Student: The site on this target, a speckle-type POZ protein from Rhabditida, mixes leucines, methionines and aromatic rings with charged side chains and exposed loop backbone. How does a binder cover the greasy parts without burying polar groups unpaired? Mine is a 66-residue minibinder.

Target: MLEPHTEEFKNKRVNFSDIDYEVMQELLLYMYSGRSPNLSNMALDLLAAADRFQLPGLKDMADQVLRSGLAVESACRYLVFADMHNARELKADAVRFIAQNSASVITTDGWAEMVKQQPSLVTEVVSAIAAIEPRVSSINNSSSASAASMEPSTKRSRMSAL

Starting binder: NAAFERLFFRILRYLLRRRARVAARASGGDPEARRAYRKLTRNLRKLFAFGREHGIDYDESEYLAQ

Predicted starting complex, target first:
Amino acid sequence: MLEPHTEEFKNKRVNFSDIDYEVMQELLLYMYSGRSPNLSNMALDLLAAADRFQLPGLKDMADQVLRSGLAVESACRYLVFADMHNARELKADAVRFIAQNSASVITTDGWAEMVKQQPSLVTEVVSAIAAIEPRVSSINNSSSASAASMEPSTKRSRMSAL
Amino acid sequence: NAAFERLFFRILRYLLRRRARVAARASGGDPEARRAYRKLTRNLRKLFAFGREHGIDYDESEYLAQ
Repeated sequence: MLEPHTEEFKNKRVNFSDIDYEVMQELLLYMYSGRSPNLSNMALDLLAAADRFQLPGLKDMADQVLRSGLAVESACRYLVFADMHNARELKADAVRFIAQNSASVITTDGWAEMVKQQPSLVTEVVSAIAAIEPRVSSINNSSSASAASMEPSTKRSRMSAL
Repeated sequence: NAAFERLFFRILRYLLRRRARVAARASGGDPEARRAYRKLTRNLRKLFAFGREHGIDYDESEYLAQ
């Protein structure tokens, strides 16, 4: 017989998922010395841990490191983590990065996992892509691009092109 | 200083709770739970050693019983 609530209820559904001890020791070192010598090696783990242990200074430092590390391979993973841990600036930068590099990013395993696990974030990315109106600039700039907004052109949403 | 000690205690409580959650299964012979219990015990010892190096001196024998 299952209980009305699972074992997760006894933990108030708070999941201290698998924070490595070495990450927790880095938190302590930060609080002791004001420095995080392994920050660049642990930035994603530290973002999560600093959020859980309410260390906003370290969270901001990890956010900055992760923003500088945005790449095709990392962008979706970082977006999911930023959303989960309310890293507002990282989230904004990740959405922008993905929208600007969508052709490459949609081929990644991170994109496939995000589509499966976090469809609301996919909607945010799609909205950002739609806000970037891709224009086919011809060598002959006929200025028809300025008039194209009146037609329900299939080229206004670039999500399908990816 | 005081923020460091508060964090130390939060981590201590976290590790102790994790170890307690696997204790029954580990006693019952579940190999995954036994590995987790041993790992958490090692991590608790590391935490106490780190605390001693940084001005926290708690009697780890009260917590580890090993």

Tutor: It starts with helix 1 against the target's Met24, Leu28, Met31 and Phe53, and helix 2 along the target's Tyr21, Gln25, Leu29 and Tyr32. All structures and outcomes here come from computation, so real binding may differ. Each trial is compared with the parent, the best design so far.

Student: Which direction does predicted binding move with A3F?

Tutor: Downward. In helix 1, the binder's Ala3 only grazes the target's Met31, while phenylalanine rests against it. The binder's Leu47 backbone also loses its hydrogen bond to the target's Tyr21, though that need not be the cause.

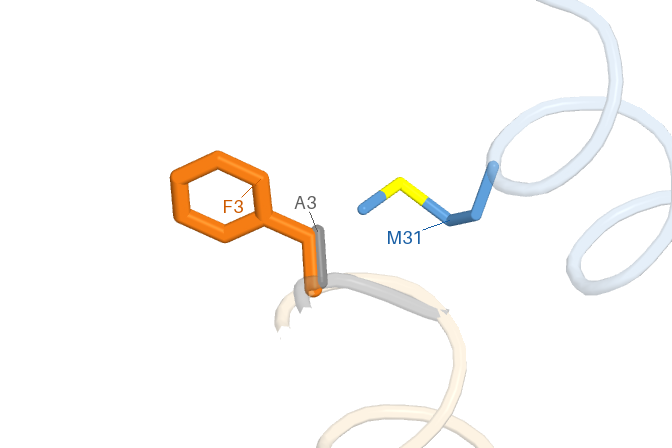
A3F beside the target's Met31, with the old side chain gray, the new one orange and target residues blue. The close-ups each come from a single predicted structure, whose polar contacts are dashed; the description keeps to bonds found in a majority of the models.

Student: Does K46E leave predicted binding intact?

Tutor: No, it impairs it severely. The binder's Lys46, in helix 2, lies against the target's Tyr21, hydrogen-bonds to it through the backbone, and forms a salt bridge with the target's Glu22. The variant has no reliable placement, perhaps partly because like charges would now meet.

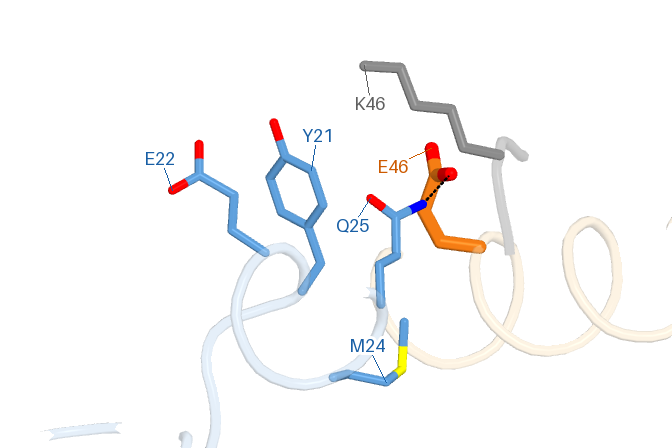
K46E with the target's Tyr21, Glu22, Met24 and Gln25.

Student: True or false: the R10Y variant and the parent are predicted to bind about equally.

Tutor: True. The binder's Arg10, in helix 1, leans on the target's Phe53 and hydrogen-bonds to the backbone there and at Arg52. With tyrosine the binder shifts, and the new residue bonds to the backbone of the target's Phe9 and Lys10, resting on Phe9. One set of contacts seems to substitute for another, and the parent stays.

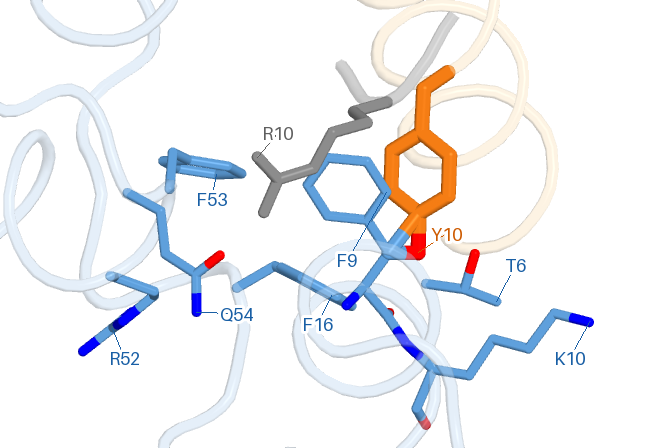
R10Y with the target's Phe9, Lys10, Arg52 and Phe53.

Student: Does K46H reduce the computed affinity?

Tutor: Yes, sharply, again with no trustworthy placement. Histidine is mostly neutral, so repulsion alone cannot explain both results at this position. Lysine's reach and positive charge probably suit the target's Tyr21 and Glu22.

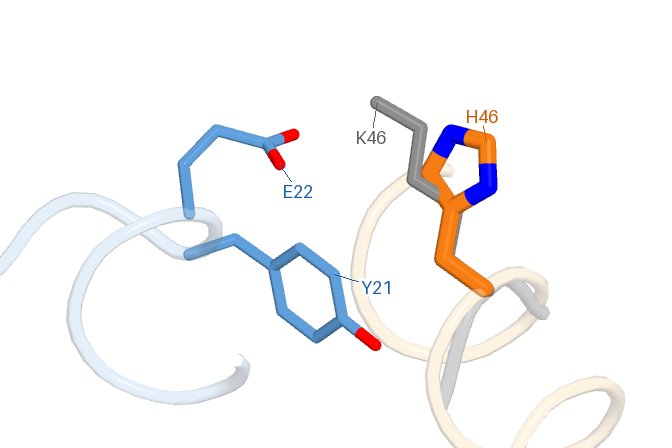
K46H, laid onto the parent's pose, with the target's Tyr21 and Glu22.

Student: Is H54Y positive, negative or null for predicted affinity?

Tutor: Positive, most likely, and it becomes the parent. Both rings at this helix 2 position meet the target's Tyr32, but the larger, less polar tyrosine may be the better partner. The binder's Tyr14 also gains contact with the target's Arg52. The binder's Leu47 loses the same hydrogen bond as with A3F, so that loss is evidently tolerable.

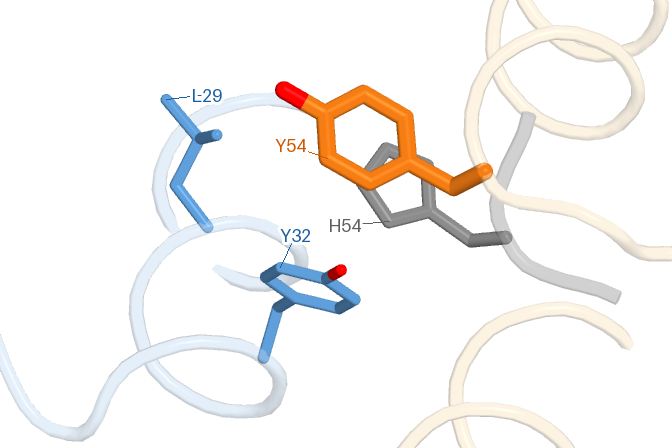
H54Y with the target's Leu29 and Tyr32.

Student: Up, down or flat: how does F50Y affect modelled binding?

Tutor: Down. The binder's Phe50, in helix 2, sits against the target's Gln25, Leu28 and Leu29. With tyrosine the binder shifts, the Leu29 contact goes, and the binder's Leu47 leaves the target's Tyr21. A hydroxyl may fit poorly beside those leucines.

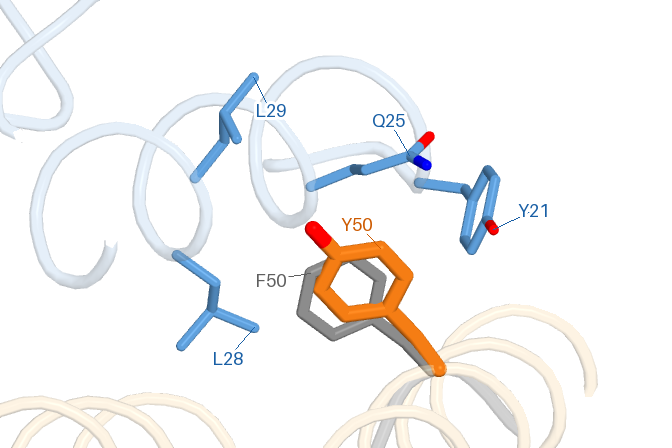
F50Y with the target's Tyr21, Gln25, Leu28 and Leu29.

Student: Which way does A33T move predicted binding?

Tutor: Nowhere; it stays about flat. Neither alanine nor threonine at this helix 2 position makes lasting contact with the target, so Ala33 stays.

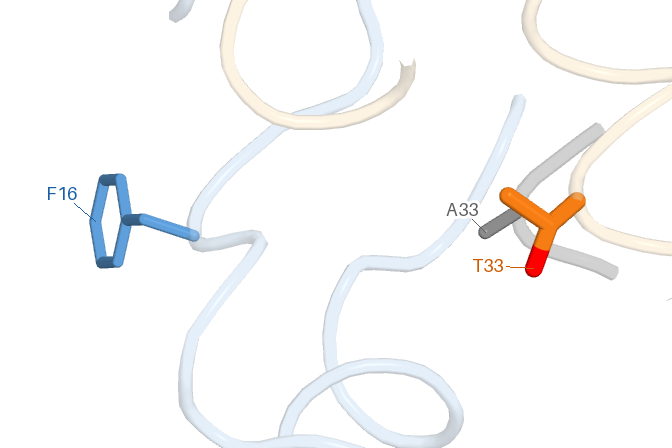
A33T with the target's Phe16.

Student: Is binding expected to survive F50Q intact?

Tutor: No, it suffers badly. Glutamine still reaches the target's Gln25 and Leu28 but misses Leu29, and the binder's Leu47 again leaves the target's Tyr21. Unlike tyrosine, it also gives up the ring, which may explain the steeper fall.

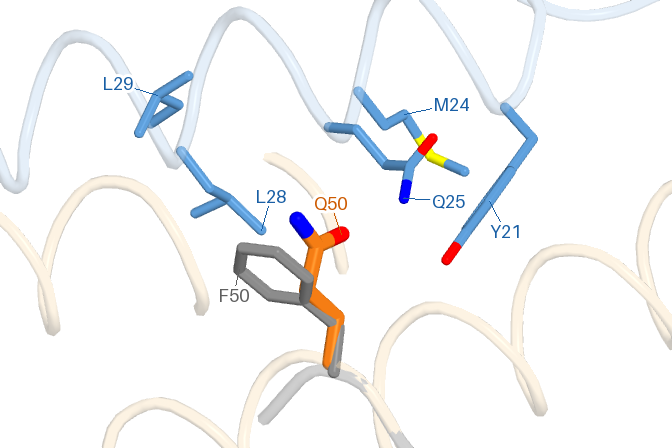
F50Q with the target's Tyr21, Gln25, Leu28 and Leu29.

Student: True or false: F50R and the parent bind about equally in the prediction.

Tutor: False; the variant binds far worse. Arginine hydrogen-bonds to the target's Tyr21 and touches Gln25, but abandons both leucines. The binder's Asn43 trades the target's Tyr21 for Met24, while the binder's Tyr14 loses Met24 and its Lys46 loses the backbone bond to Tyr21. A new hydrogen bond apparently cannot replace nonpolar cover here.

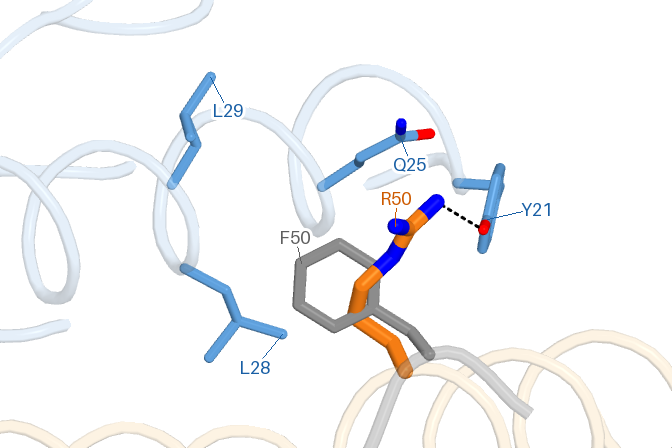
F50R with the target's Tyr21, Gln25, Leu28 and Leu29.

Student: Does L44V lower the predicted affinity?

Tutor: No, it raises it, and joins H54Y in the parent. Neither residue at this helix 2 position touches the target consistently, and the binder's Leu47 actually stops packing against the target's Tyr21. The contacts don't explain the gain; the binder's own helices may settle differently.

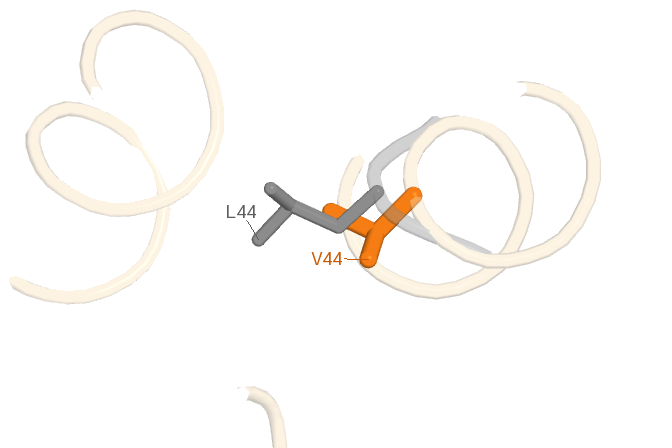
L44V, with no target residue near enough to draw.

Student: How does Y14S rate for computed affinity: positive, negative or null?

Tutor: Negative, most likely, and strongly so. In this parent, the binder's Tyr14 in helix 1 spans the target's Ile19, Met24, Arg52 and Phe53. Serine merely brushes Met24, presumably leaving a hollow. The binder's Arg18 gains a salt bridge to the target's Asp20, and its Lys39 meets the target's Asp18, but these fail to compensate.

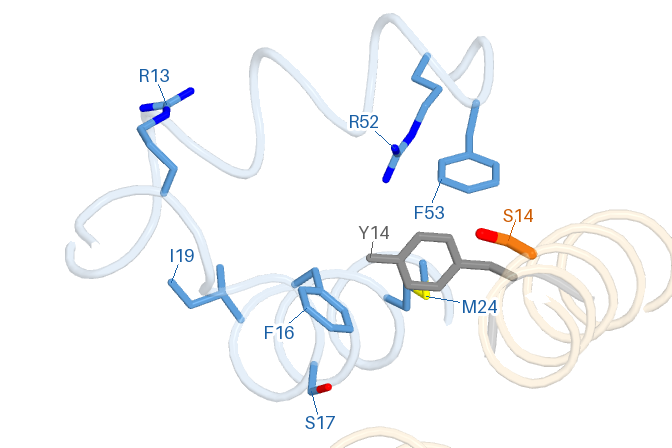
Y14S with the target's Ile19, Met24, Arg52 and Phe53.

Student: Does R10V send predicted binding up, down or leave it flat?

Tutor: Down, a long way. Valine keeps arginine's contact with the target's Phe53 but cannot hydrogen-bond to its backbone. It also branches close to the main chain, which can be awkward in a helix. This trial alone cannot separate those explanations.

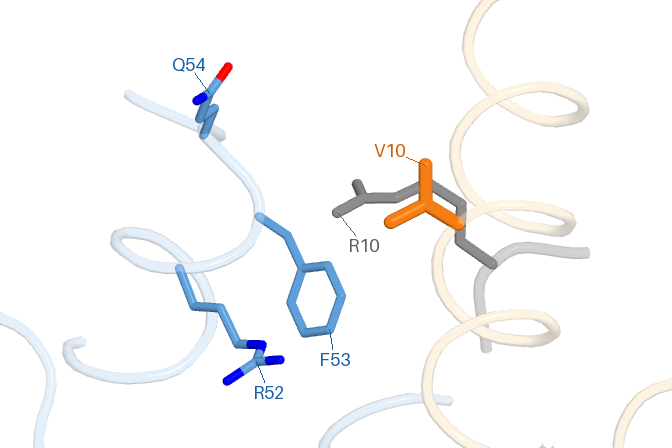
R10V with the target's Arg52, Phe53 and Gln54.

Student: Where does modelled binding go with L47W?

Tutor: Steeply downward. Here the binder's Leu47, in helix 2, offers only a backbone hydrogen bond to the target's Tyr21. Tryptophan keeps it and presses on the target's Tyr21, Met24, Gln25 and Leu28. However, the binder's Ala3 loses the target's Met31, and its Ile11 loses Leu28. The bulky ring may crowd out helix 1.

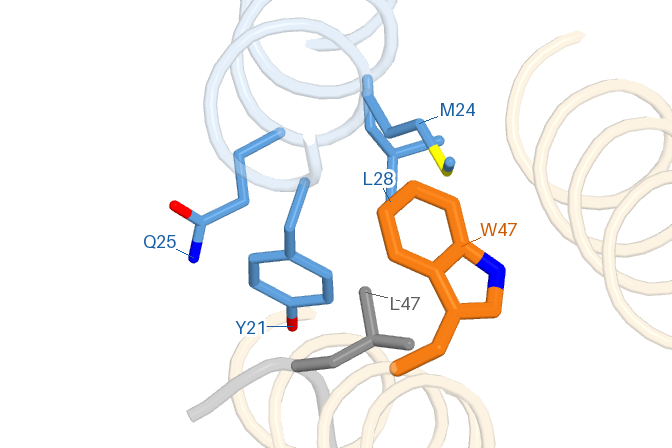
L47W with the target's Tyr21, Met24, Gln25 and Leu28.

Student: Does F8Y preserve predicted binding?

Tutor: No, it impairs it. Either ring at this helix 1 position rests on the target's Leu28, so the contacts give no reason. Placing a hydroxyl in greasy surroundings is a plausible cost.

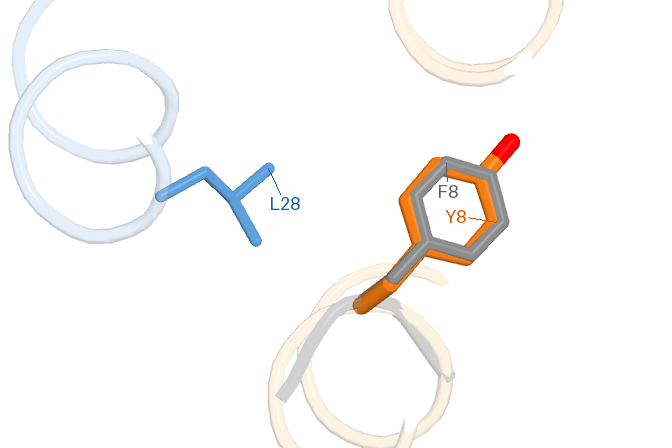
F8Y with the target's Leu28.

Student: True or false: L7Y is expected to bind about as well as the parent.

Tutor: False; it binds much worse. The binder's Leu7, in helix 1, nestles among the target's Leu27, Leu28, Met31 and Phe53. Tyrosine exchanges Leu27 and Leu28 for Leu55, and the binder's Ala3 and Phe4 both lose Met31. The ring seems too large for leucine's place.

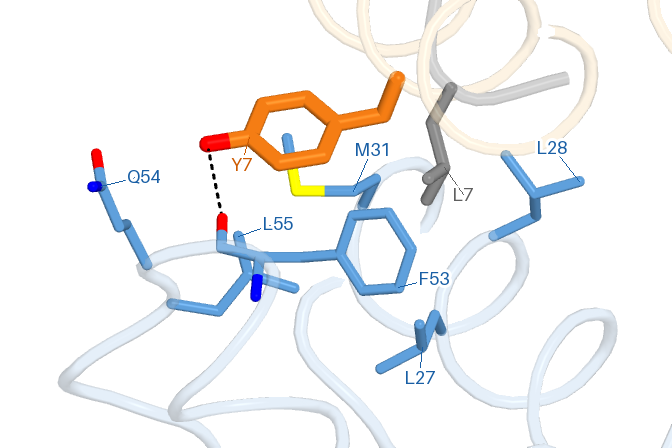
L7Y with the target's Leu27, Leu28, Met31, Phe53 and Leu55.

Student: Does R10N reduce the modelled affinity?

Tutor: No, it leaves it about as is, and Arg10 stays. Like valine, asparagine touches the target's Phe53 without the backbone hydrogen bond, so losing that bond cannot alone explain R10V. Arginine, tyrosine and asparagine all have polar ends and lack valine's early branch, and either feature might matter.

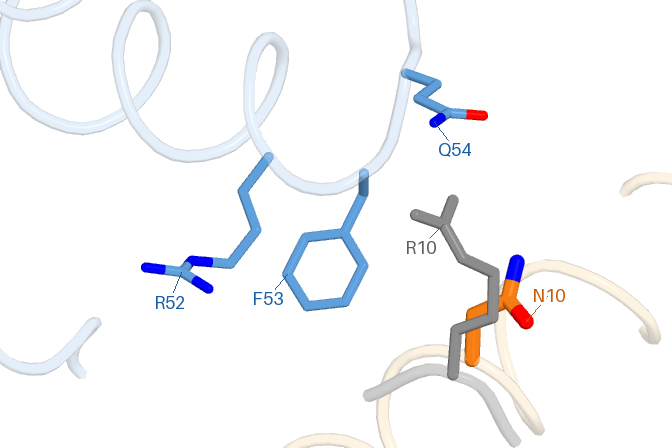
R10N with the target's Arg52, Phe53 and Gln54.

Student: Is R21Y positive, negative or null in the prediction?

Tutor: Null, most likely. The binder's Arg21, in helix 1, only skims the target's Asn15, and tyrosine finds no stable partner. Little seems at stake, and the parent stays.

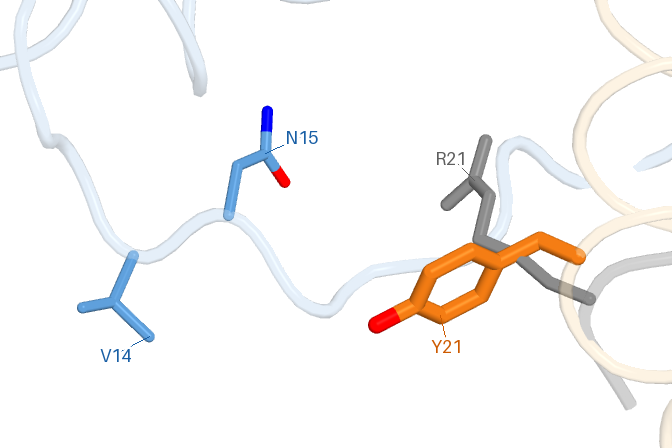
R21Y with the target's Val14 and Asn15.

Student: Which design comes out best overall?

Tutor: The one carrying L44V/H54Y, predicted to bind far better than the start, with a confidently modelled interface.

Final binder: NAAFERLFFRILRYLLRRRARVAARASGGDPEARRAYRKLTRNVRKLFAFGREYGIDYDESEYLAQ

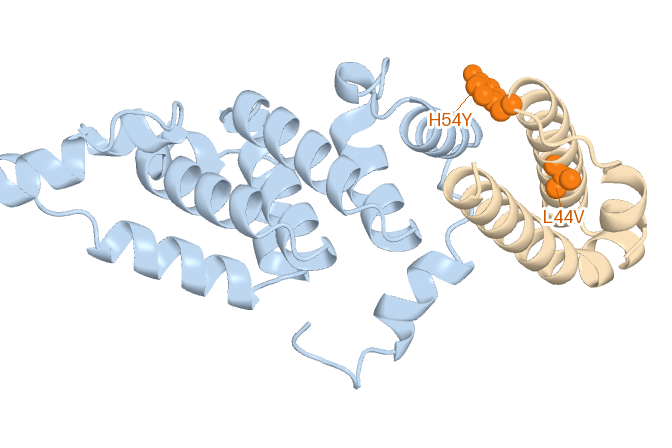
The final complex, with the target pale blue, the binder pale orange and the L44V/H54Y side chains as orange spheres.

Student: What does this target want from a binder?

Tutor: The predictions favor closely fitted nonpolar cover over the target's Met24, Leu28, Met31 and Phe53. On the binder's helix 1, that means leucine at 7, phenylalanine at 8 and a broad ring at 14, supported by Phe4, Ile11 and Leu15, which are not varied here. On its helix 2, they favor lysine at 46 by the target's Tyr21, phenylalanine at 50 against the target's leucines, and tyrosine at 54 against the target's Tyr32. Valine at 44 helps without direct contact.

Binder position 10 accepts arginine, asparagine or tyrosine, while 21 and 33 seem indifferent to the changes tried. The predictions discourage large rings at 3, 7 and 47, added hydroxyls at 8 and 50, polar or charged chains at 50, serine at 14, valine at 10, and glutamate or histidine at 46.